Researcher: The target is a DUF86 domain-containing protein from unclassified Comamonadaceae, possibly just one domain of it: MKSSRVADGLDHMLEAAQQAYVYVEGLAQEDFEEDKRAKQAVILNLIIIGEEATKLLKDEEAFVNQQPEIAWRGMKGMRNRIA

The starting binder is a nanobody, numbered sequentially along its chain: QVQLVETGGGLVQPGGSLKLSCAASGSIFGIAFMGWYRQAPGKQRELVATMDPFGGTESEDSVKGRFTISRDNAKNTVYLQMNSLKPEDTAVYYCNADPLLPGLISYWGQGTQVTVSS

The two are predicted to dock like this:
């Protein structure tokens, strides 16, 4: 059984990813790059995803280690690069 | 709606090099983690290297310094340059596009075989 902390973290990541997808859906790459508001919205949601991944890496190592296909360190690194 | 096609696999001697390509069709854009995974016979698929939407990379410790992930956005293509190949690198290599949704749909290629044998 997942702890409520893991479930909350995954829910936050899912919600942020879904929101980021909404802002890029249907856009050509050039149109997205010209849309400052969409870019800022995507960046915010990517930061949220990276922060939740960082918390899980710190606080729920056993769960993270059982999910080796998920790019946990990549998500943390991404957030550190844009924060 | 996204298709990923891996190419560049093959048979190579230990110490050799290969460059894998992953061509994406459909809409791939600025929120996907692009990744290379591998699965050796009888083992679980494992993460090899990833590239975030901003170009940041991570690699599995066992391949650090030997494998490099790169991206050509104009061609919508991701590469894995593999140097100093060892027999333990033998596996089917898969390209992955993950829209940052843990536990949700990610897109996988069909895989390309890499065999390192003397």
């Amino acid at each position: 059984m997942k702890s409520s902390r893991v479930a909350d973290g995954l829910d936050h990541m899912l919600e942020a990813a879904q929101q980021a997808y909404v802002y890029v859906e249907g856009l050509a790459q050039e149109d997205f790059e010209e849309d400052k508001r969409a870019k800022q919205a995507v960046i915010l949601n990517l930061i949220i995803i990276g922060e939740e991944a960082t918390k899980l890496l710190k606080d729920e190592e056993a769960f993270v280690n059982q999910q080796p296909e998920i790019a946990w360190r990549g998500m943390k690194g991404m957030r550190n690069r844009i924060a | 709606q996204v298709q990923l096609v891996e190419t560049g696999g093959g048979l190579v001697q230990p110490g050799g090099s290969l460059k894998l390509s992953c061509a994406a069709s459909g809409s791939i854009f600025g929120i996907a983690f692009m990744g290379w995974y591998r699965q050796a016979p009888g083992k679980q698929r494992e993460l090899v290297a990833t590239m975030d939407p901003f170009g940041g990379t991570e690699s599995e410790d066992s391949v650090k310094g030997r494998f490099t992930i790169s991206r050509d956005n104009a061609k919508n293509t991701v590469y894995l340059q593999m140097n100093s190949l060892k027999p333990e690198d033998t596996a089917v290599y898969y390209c992955n596009a993950d829209p940052l949704l843990p536990g949700l749909i990610s897109y996988w290629g069909q895989g390309t075989q890499v065999t390192v044998s003397s």

Where do they meet?

Modeller: On a mostly helical, largely hydrophobic surface. The binder's CDR1 loop touches target Val24, Val42 and Met75, while CDR3 reaches target Leu14 and Ala17. CDR2 covers the area around target Met78, and its Asp52 forms a salt bridge with target Arg81. The framework meets a target loop at Glu69 and Ala71. All structures and binding effects here, however plausible, are computed rather than measured.

Researcher: What does S27R/F29I do in CDR1?

Modeller: It ranks far lower than the start, which remains the incumbent. Binder Ser27 only grazes target Leu27, while binder Phe29 rests on target Val24. The variant has no reliable placement, so contacts cannot say which mutation is responsible.

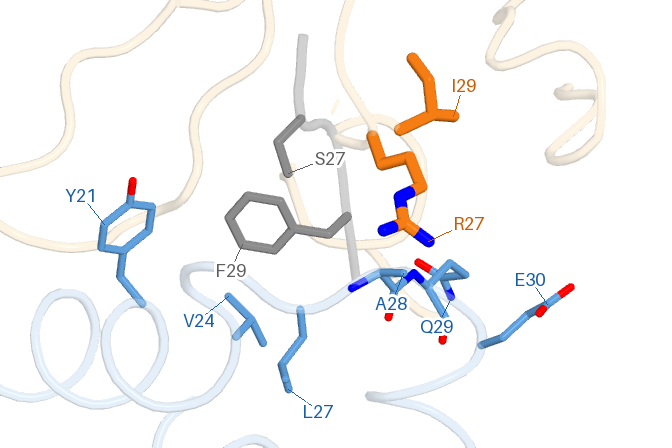
S27R/F29I is overlaid on the earlier pose near target Val24 and Leu27, with old side chains gray, new ones orange and target residues blue. Each close-up shows one of several predicted models, with close polar atoms joined by dashes; only those that persist from model to model count as bonds in the text.

Researcher: And the aromatic swaps F29W/F54Y?

Modeller: The ranking is about the same, so neither is kept. Binder Trp29 touches target Gln29 instead of Val24. In CDR2, Tyr54 retains target Leu46, Met78 and Ile82 but loses Ile43, while binder Ile105 gains target Tyr21. These exchanges may roughly cancel.

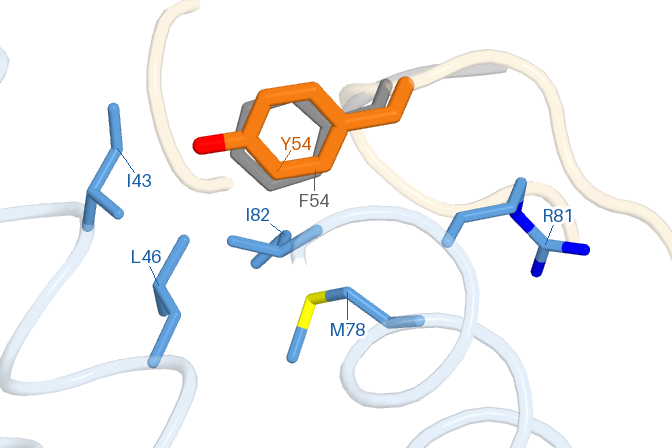
F54Y is shown among target Ile43, Leu46, Met78 and Ile82.

Researcher: What about G30P/L100F?

Modeller: This variant is predicted to bind more tightly and becomes the incumbent. Binder Gly30 has no stable contact, whereas Pro30 meets target Val24, Gln29 and Phe32, although binder Ile31 loses target Val24. In CDR3, Leu100 touches only target Ala17, and Phe100 adds target Ala20, Tyr21, Val24 and Leu46. Proline may steady its loop while the ring fills space beside the small alanines, but their contributions are not separated.

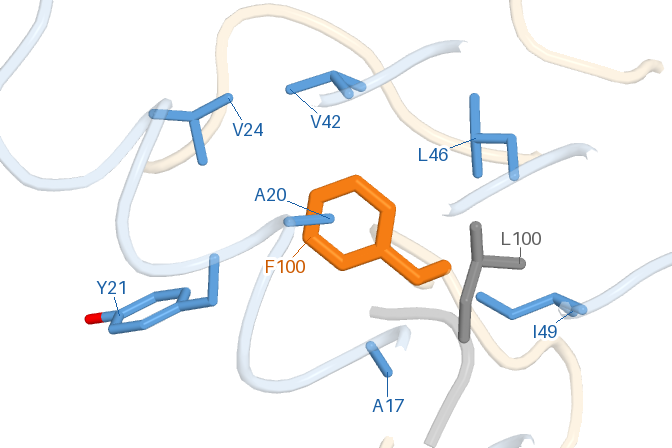
L100F is shown beside target Ala17, Ala20, Tyr21, Val24 and Leu46.

Researcher: How does F29W/D52E fare on that background?

Modeller: It is expected to hurt greatly and is dropped. In the incumbent, binder Phe29 lies against target Tyr21 and binder Asp52 pairs with target Arg81. Glutamate keeps the charge, but its extra length may spoil the geometry. Tryptophan's earlier tolerance points toward D52E, though there is no dependable pose to confirm it.

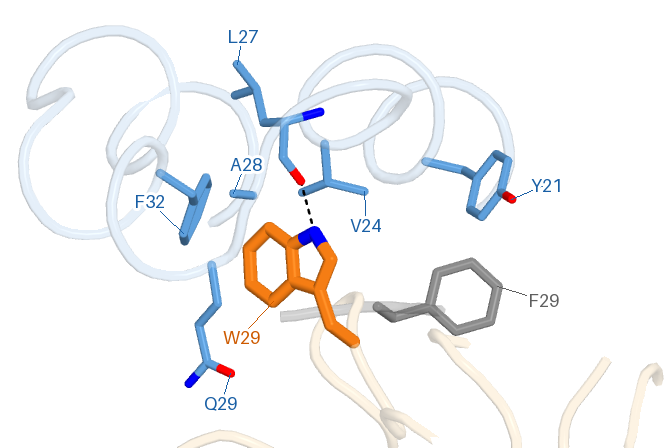
F29W is shown near target Tyr21, Val24 and Gln29.

Researcher: And F29Q/E58H?

Modeller: That ranks far lower, leaving the incumbent in place. It removes the binder's ring from target Tyr21 and the charge with which Glu58, in CDR2, pairs with target Arg73. The variant's placement is uncertain, so neither mutation can be singled out.

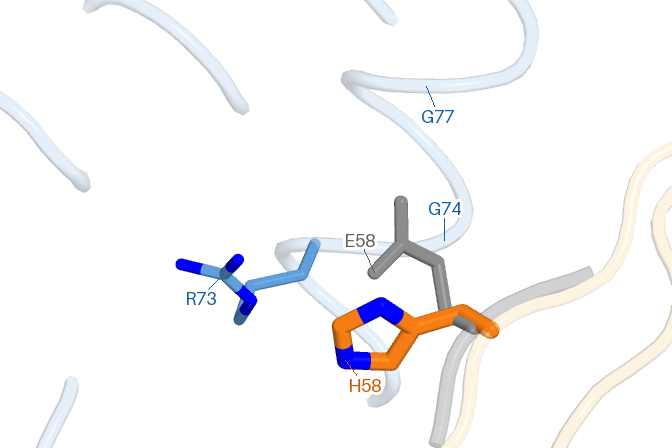
E58H is overlaid on the earlier pose beside target Arg73 and Gly74.

Researcher: What happens with P53R/L101E?

Modeller: It is predicted to bind much more weakly and is discarded. Binder Pro53 touches target Met78, and binder Leu101 sits among target Met13, Leu14, Ala17 and Ile49. No clear pose emerges, but burying charges against such nonpolar surfaces is probably costly.

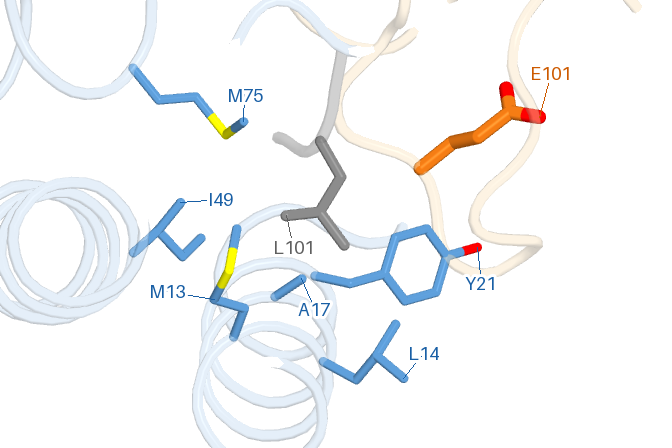
L101E is overlaid on the earlier pose near target Met13, Leu14, Ala17 and Ile49.

Researcher: And L101I/P102E in CDR3?

Modeller: It ranks lower and is not kept. Binder Pro102 lies against target Ala71 and Met75, with a backbone hydrogen bond to Ala71. Glu102 gives these up for target Leu14, and binder Ile101 touches only target Ala17 and Tyr21. CDR1 contacts shift too, suggesting a wider rearrangement.

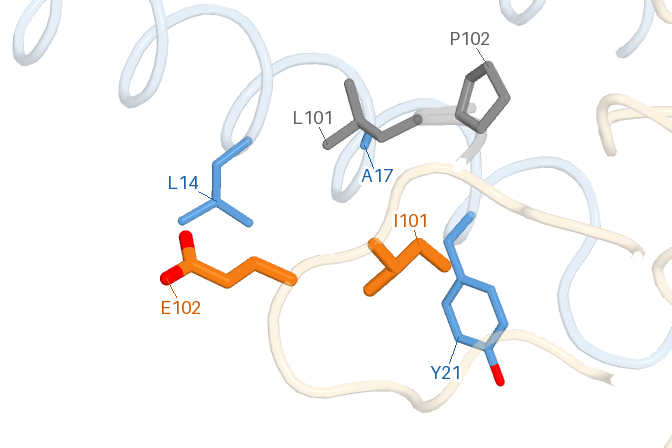
L101I/P102E is shown near target Leu14, Ala17 and Tyr21, with the old binder laid onto the new pose.

Researcher: What about L101V/P102L at the same positions?

Modeller: Predicted binding is essentially unchanged, so the incumbent stays. The backbone bond to target Ala71 disappears again, but binder Val101 takes over target Met75 and binder Leu102 takes target Met13 and Leu14. Two hydrophobic residues can apparently trade partners here, so proline is not indispensable.

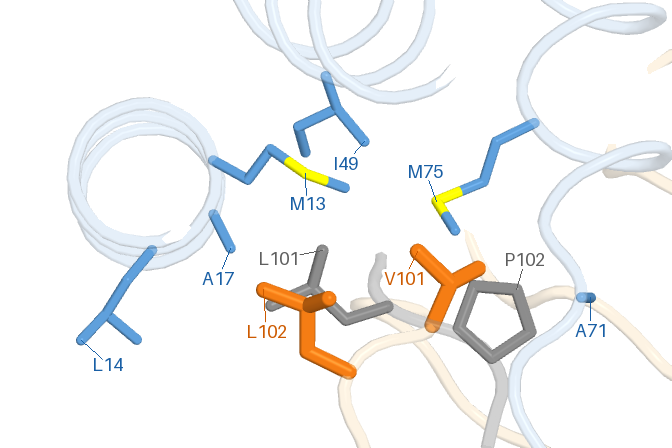
L101V/P102L is shown among target Met13, Leu14, Ala71 and Met75.

Researcher: How does D52N/E58Y compare?

Modeller: It ranks far lower and is set aside. Both binder acids become neutral, removing the salt bridges to target Arg81 and Arg73. Lost charge pairing is a plausible cause, but the variant has no trustworthy pose and the two positions need not matter equally.

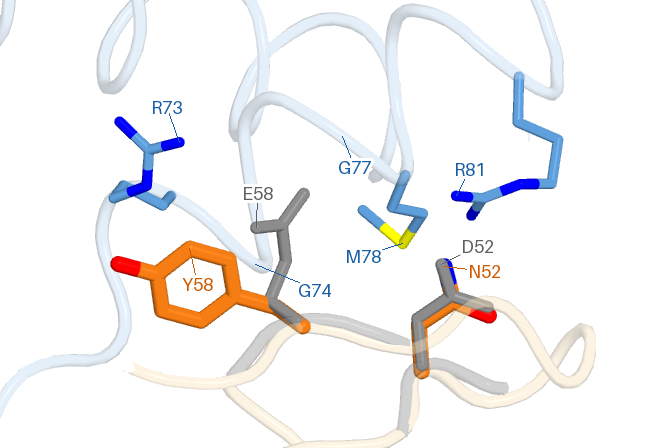
D52N/E58Y is overlaid on the earlier pose beside target Arg73, Met78 and Arg81.

Researcher: And P30I/F100L?

Modeller: This pair is expected to hurt, so the binder keeps Pro30 and Phe100. Ile30 retains proline's partners and adds target Leu27. Leu100, however, touches just target Met75, leaving the patch around target Ala20, Tyr21 and Val24 to binder Ile31. That suggests the ring fits better, although both positions change together.

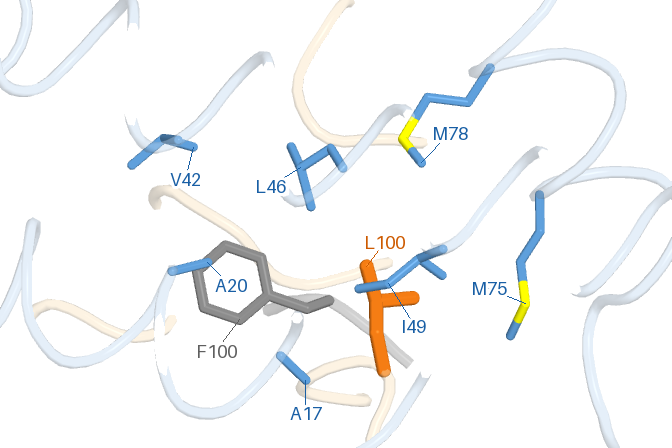
F100L is shown near target Ala17, Ala20, Leu46 and Met75.

Researcher: What does D52N/F54R do?

Modeller: It is predicted to bind far more weakly and is dropped. Binder Phe54 rests on target Leu46, Met78 and Ile82. Arginine would bring positive charge to that greasy patch just as nearby target Arg81 loses its acidic partner. Without a settled pose, this remains an inference.

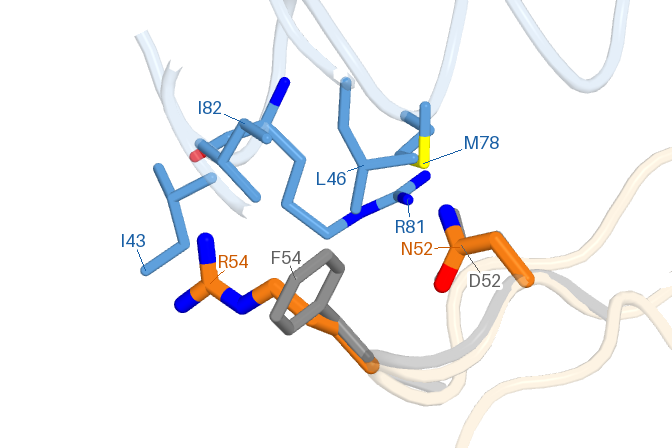
D52N/F54R is overlaid on the earlier pose near target Leu46, Met78, Arg81 and Ile82.

Researcher: And T50L/L101I?

Modeller: It ranks higher and becomes the incumbent. In CDR2, Thr50 merely brushes target Ala71 and Gly74, whereas the longer, nonpolar Leu50 settles against both. Binder Ile101 keeps target Met13, Ala17 and Ile49 and exchanges Leu14 for Met75, which binder Phe33 releases. Closer packing may explain the gain. L101I also occurs in a lower-ranked variant, so it is no guarantee by itself.

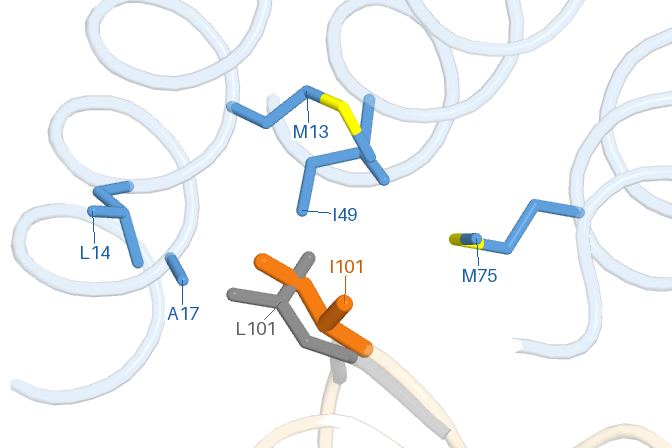
L101I is shown among target Met13, Ala17, Ile49 and Met75.

Researcher: What about E58H/I105D?

Modeller: That is expected to hurt badly, and neither mutation is adopted. Binder Glu58 now pairs with target Arg81, a bridge histidine would give up. Ile105, in CDR3, has no persistent target contact, and the variant cannot be placed reliably, so contacts leave the cause open.

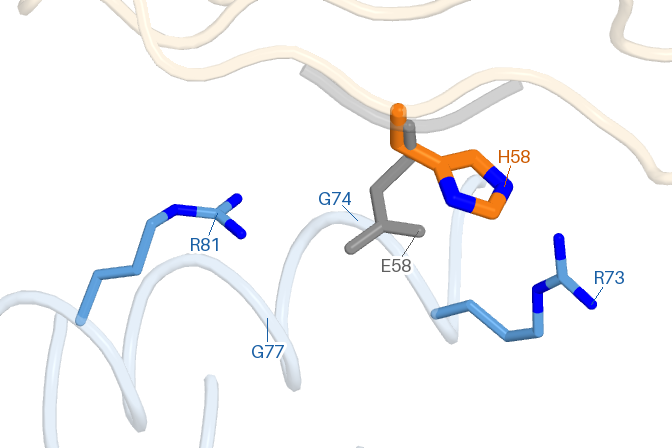
E58H is overlaid on the earlier pose near target Arg73, Gly74 and Arg81.

Researcher: And E58H/D98S?

Modeller: It is expected to help, and both mutations enter the incumbent. Binder His58 stays against target Arg73 and Gly74 without the salt bridge. Position 98, in CDR3, has no lasting contact before or after. Elsewhere, binder Leu47 gains a backbone hydrogen bond to target Pro68, and binder Phe33 and Leu104 regain target Met75 and Ile70, so the benefit may be indirect. Since histidine is tolerated here, F29Q and I105D become likelier causes of the earlier drops.

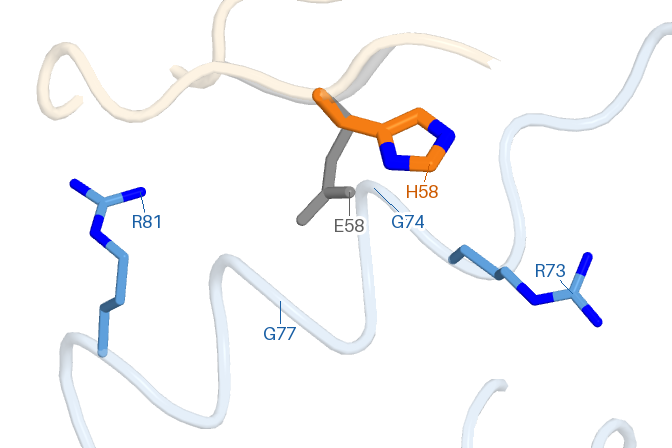
E58H is shown beside target Arg73, Gly74 and Arg81.

Researcher: How does F33N/F100Y fare?

Modeller: It ranks far lower and is rejected. In CDR1, Phe33 covers target Met75 and Met78, while binder Phe100 covers target Ala17, Ala20 and Tyr21. Asparagine sacrifices hydrophobic surface, and tyrosine might bury an unpaired hydroxyl. The pose is too uncertain to distinguish these explanations.

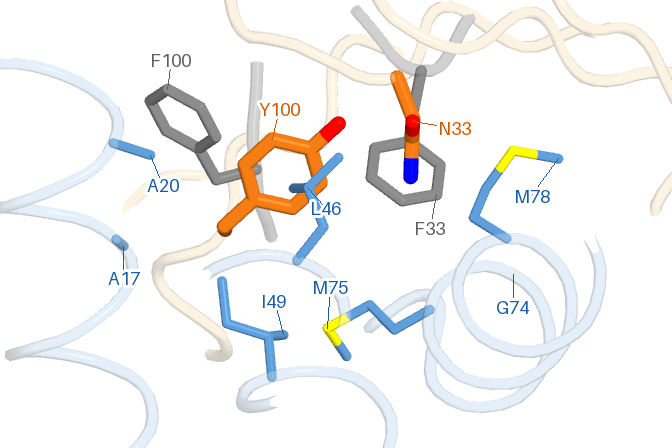
F33N/F100Y is shown near target Ala17, Ala20, Met75 and Met78.

Researcher: And I31V/G56A?

Modeller: The variant is predicted to bind much more weakly, so the incumbent stands. Binder Ile31 contacts target Phe32 and Val42, and Gly56, in CDR2, skims target Arg81. Valine may fall short, or alanine may strain a turn that needs glycine, but no credible pose explains so large a drop.

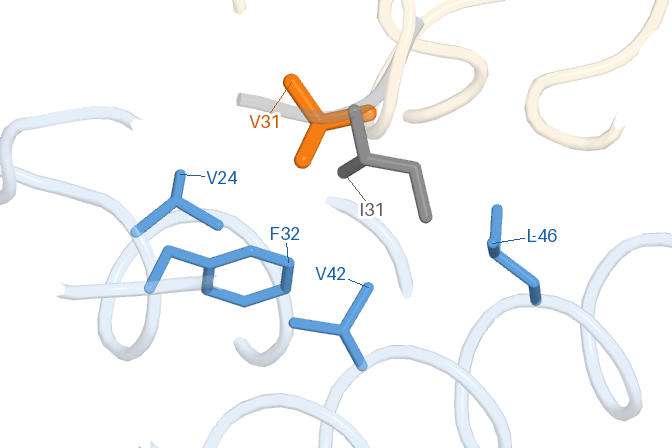
I31V is overlaid on the earlier pose near target Phe32 and Val42.

Researcher: What about P30K/P53T?

Modeller: It ranks about level and is not carried forward. Binder Lys30 touches target Val24 and hydrogen-bonds to its backbone, while binder Phe29 picks up target Ala28, Gln29 and Phe32. This may offset packing lost by binder Ile31, Leu50 and Phe54. Binder Pro53 is by now only marginally in contact, so Thr53's lack of contact probably costs little.

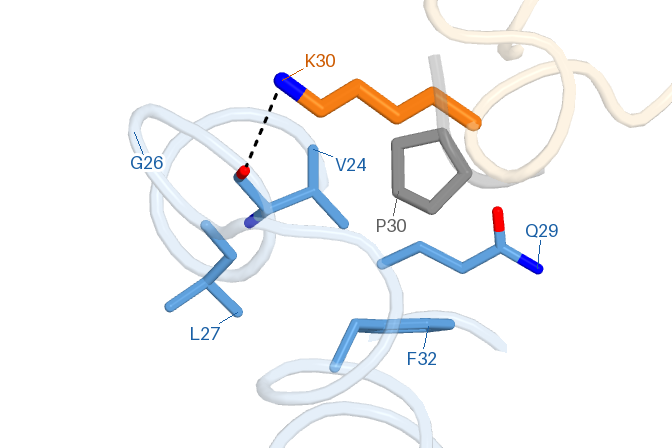
P30K is shown beside target Val24, Gln29 and Phe32.

Researcher: Which design is best overall?

Modeller: The one carrying G30P/T50L/E58H/D98S/L100F/L101I, which ranks far higher than the start and has a confidently predicted interface: QVQLVETGGGLVQPGGSLKLSCAASGSIFPIAFMGWYRQAPGKQRELVALMDPFGGTHSEDSVKGRFTISRDNAKNTVYLQMNSLKPEDTAVYYCNASPFIPGLISYWGQGTQVTVSS

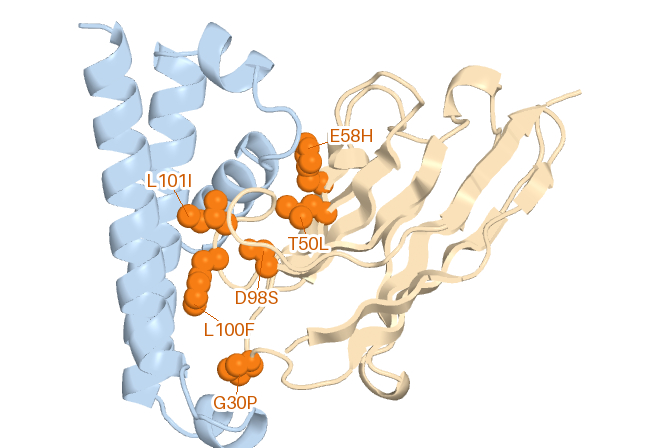
The final complex shows the target in pale blue and the binder in pale orange, with side chains that differ from the start as orange spheres.

Researcher: What does this target want from a binder?

Modeller: The predictions favor broad hydrophobic coverage of its helices. In CDR3, that means phenylalanine at 100 against target Ala17, Ala20 and Tyr21, with nonpolar residues at 101 and 102 around target Met13 and Met75. In CDR1, Pro30 and Ile31 cover target Phe32, and binder Phe33 covers target Met75 and Met78. In CDR2, they favor leucine at 50, an aromatic ring at 54 and aspartate at 52 facing target Arg81, while 58 need not be acidic. Framework Tyr37, Arg45 and Leu47 add polar links to target Pro68 and Glu69.

They disfavor variants that put charge at binder positions 54, 101, 102 or 105, replace Asp52, or lose the ring at 29, 33 or 100. Even the conservative I31V/G56A pair is best avoided. Because the mutations come in pairs, each single-position preference remains an inference.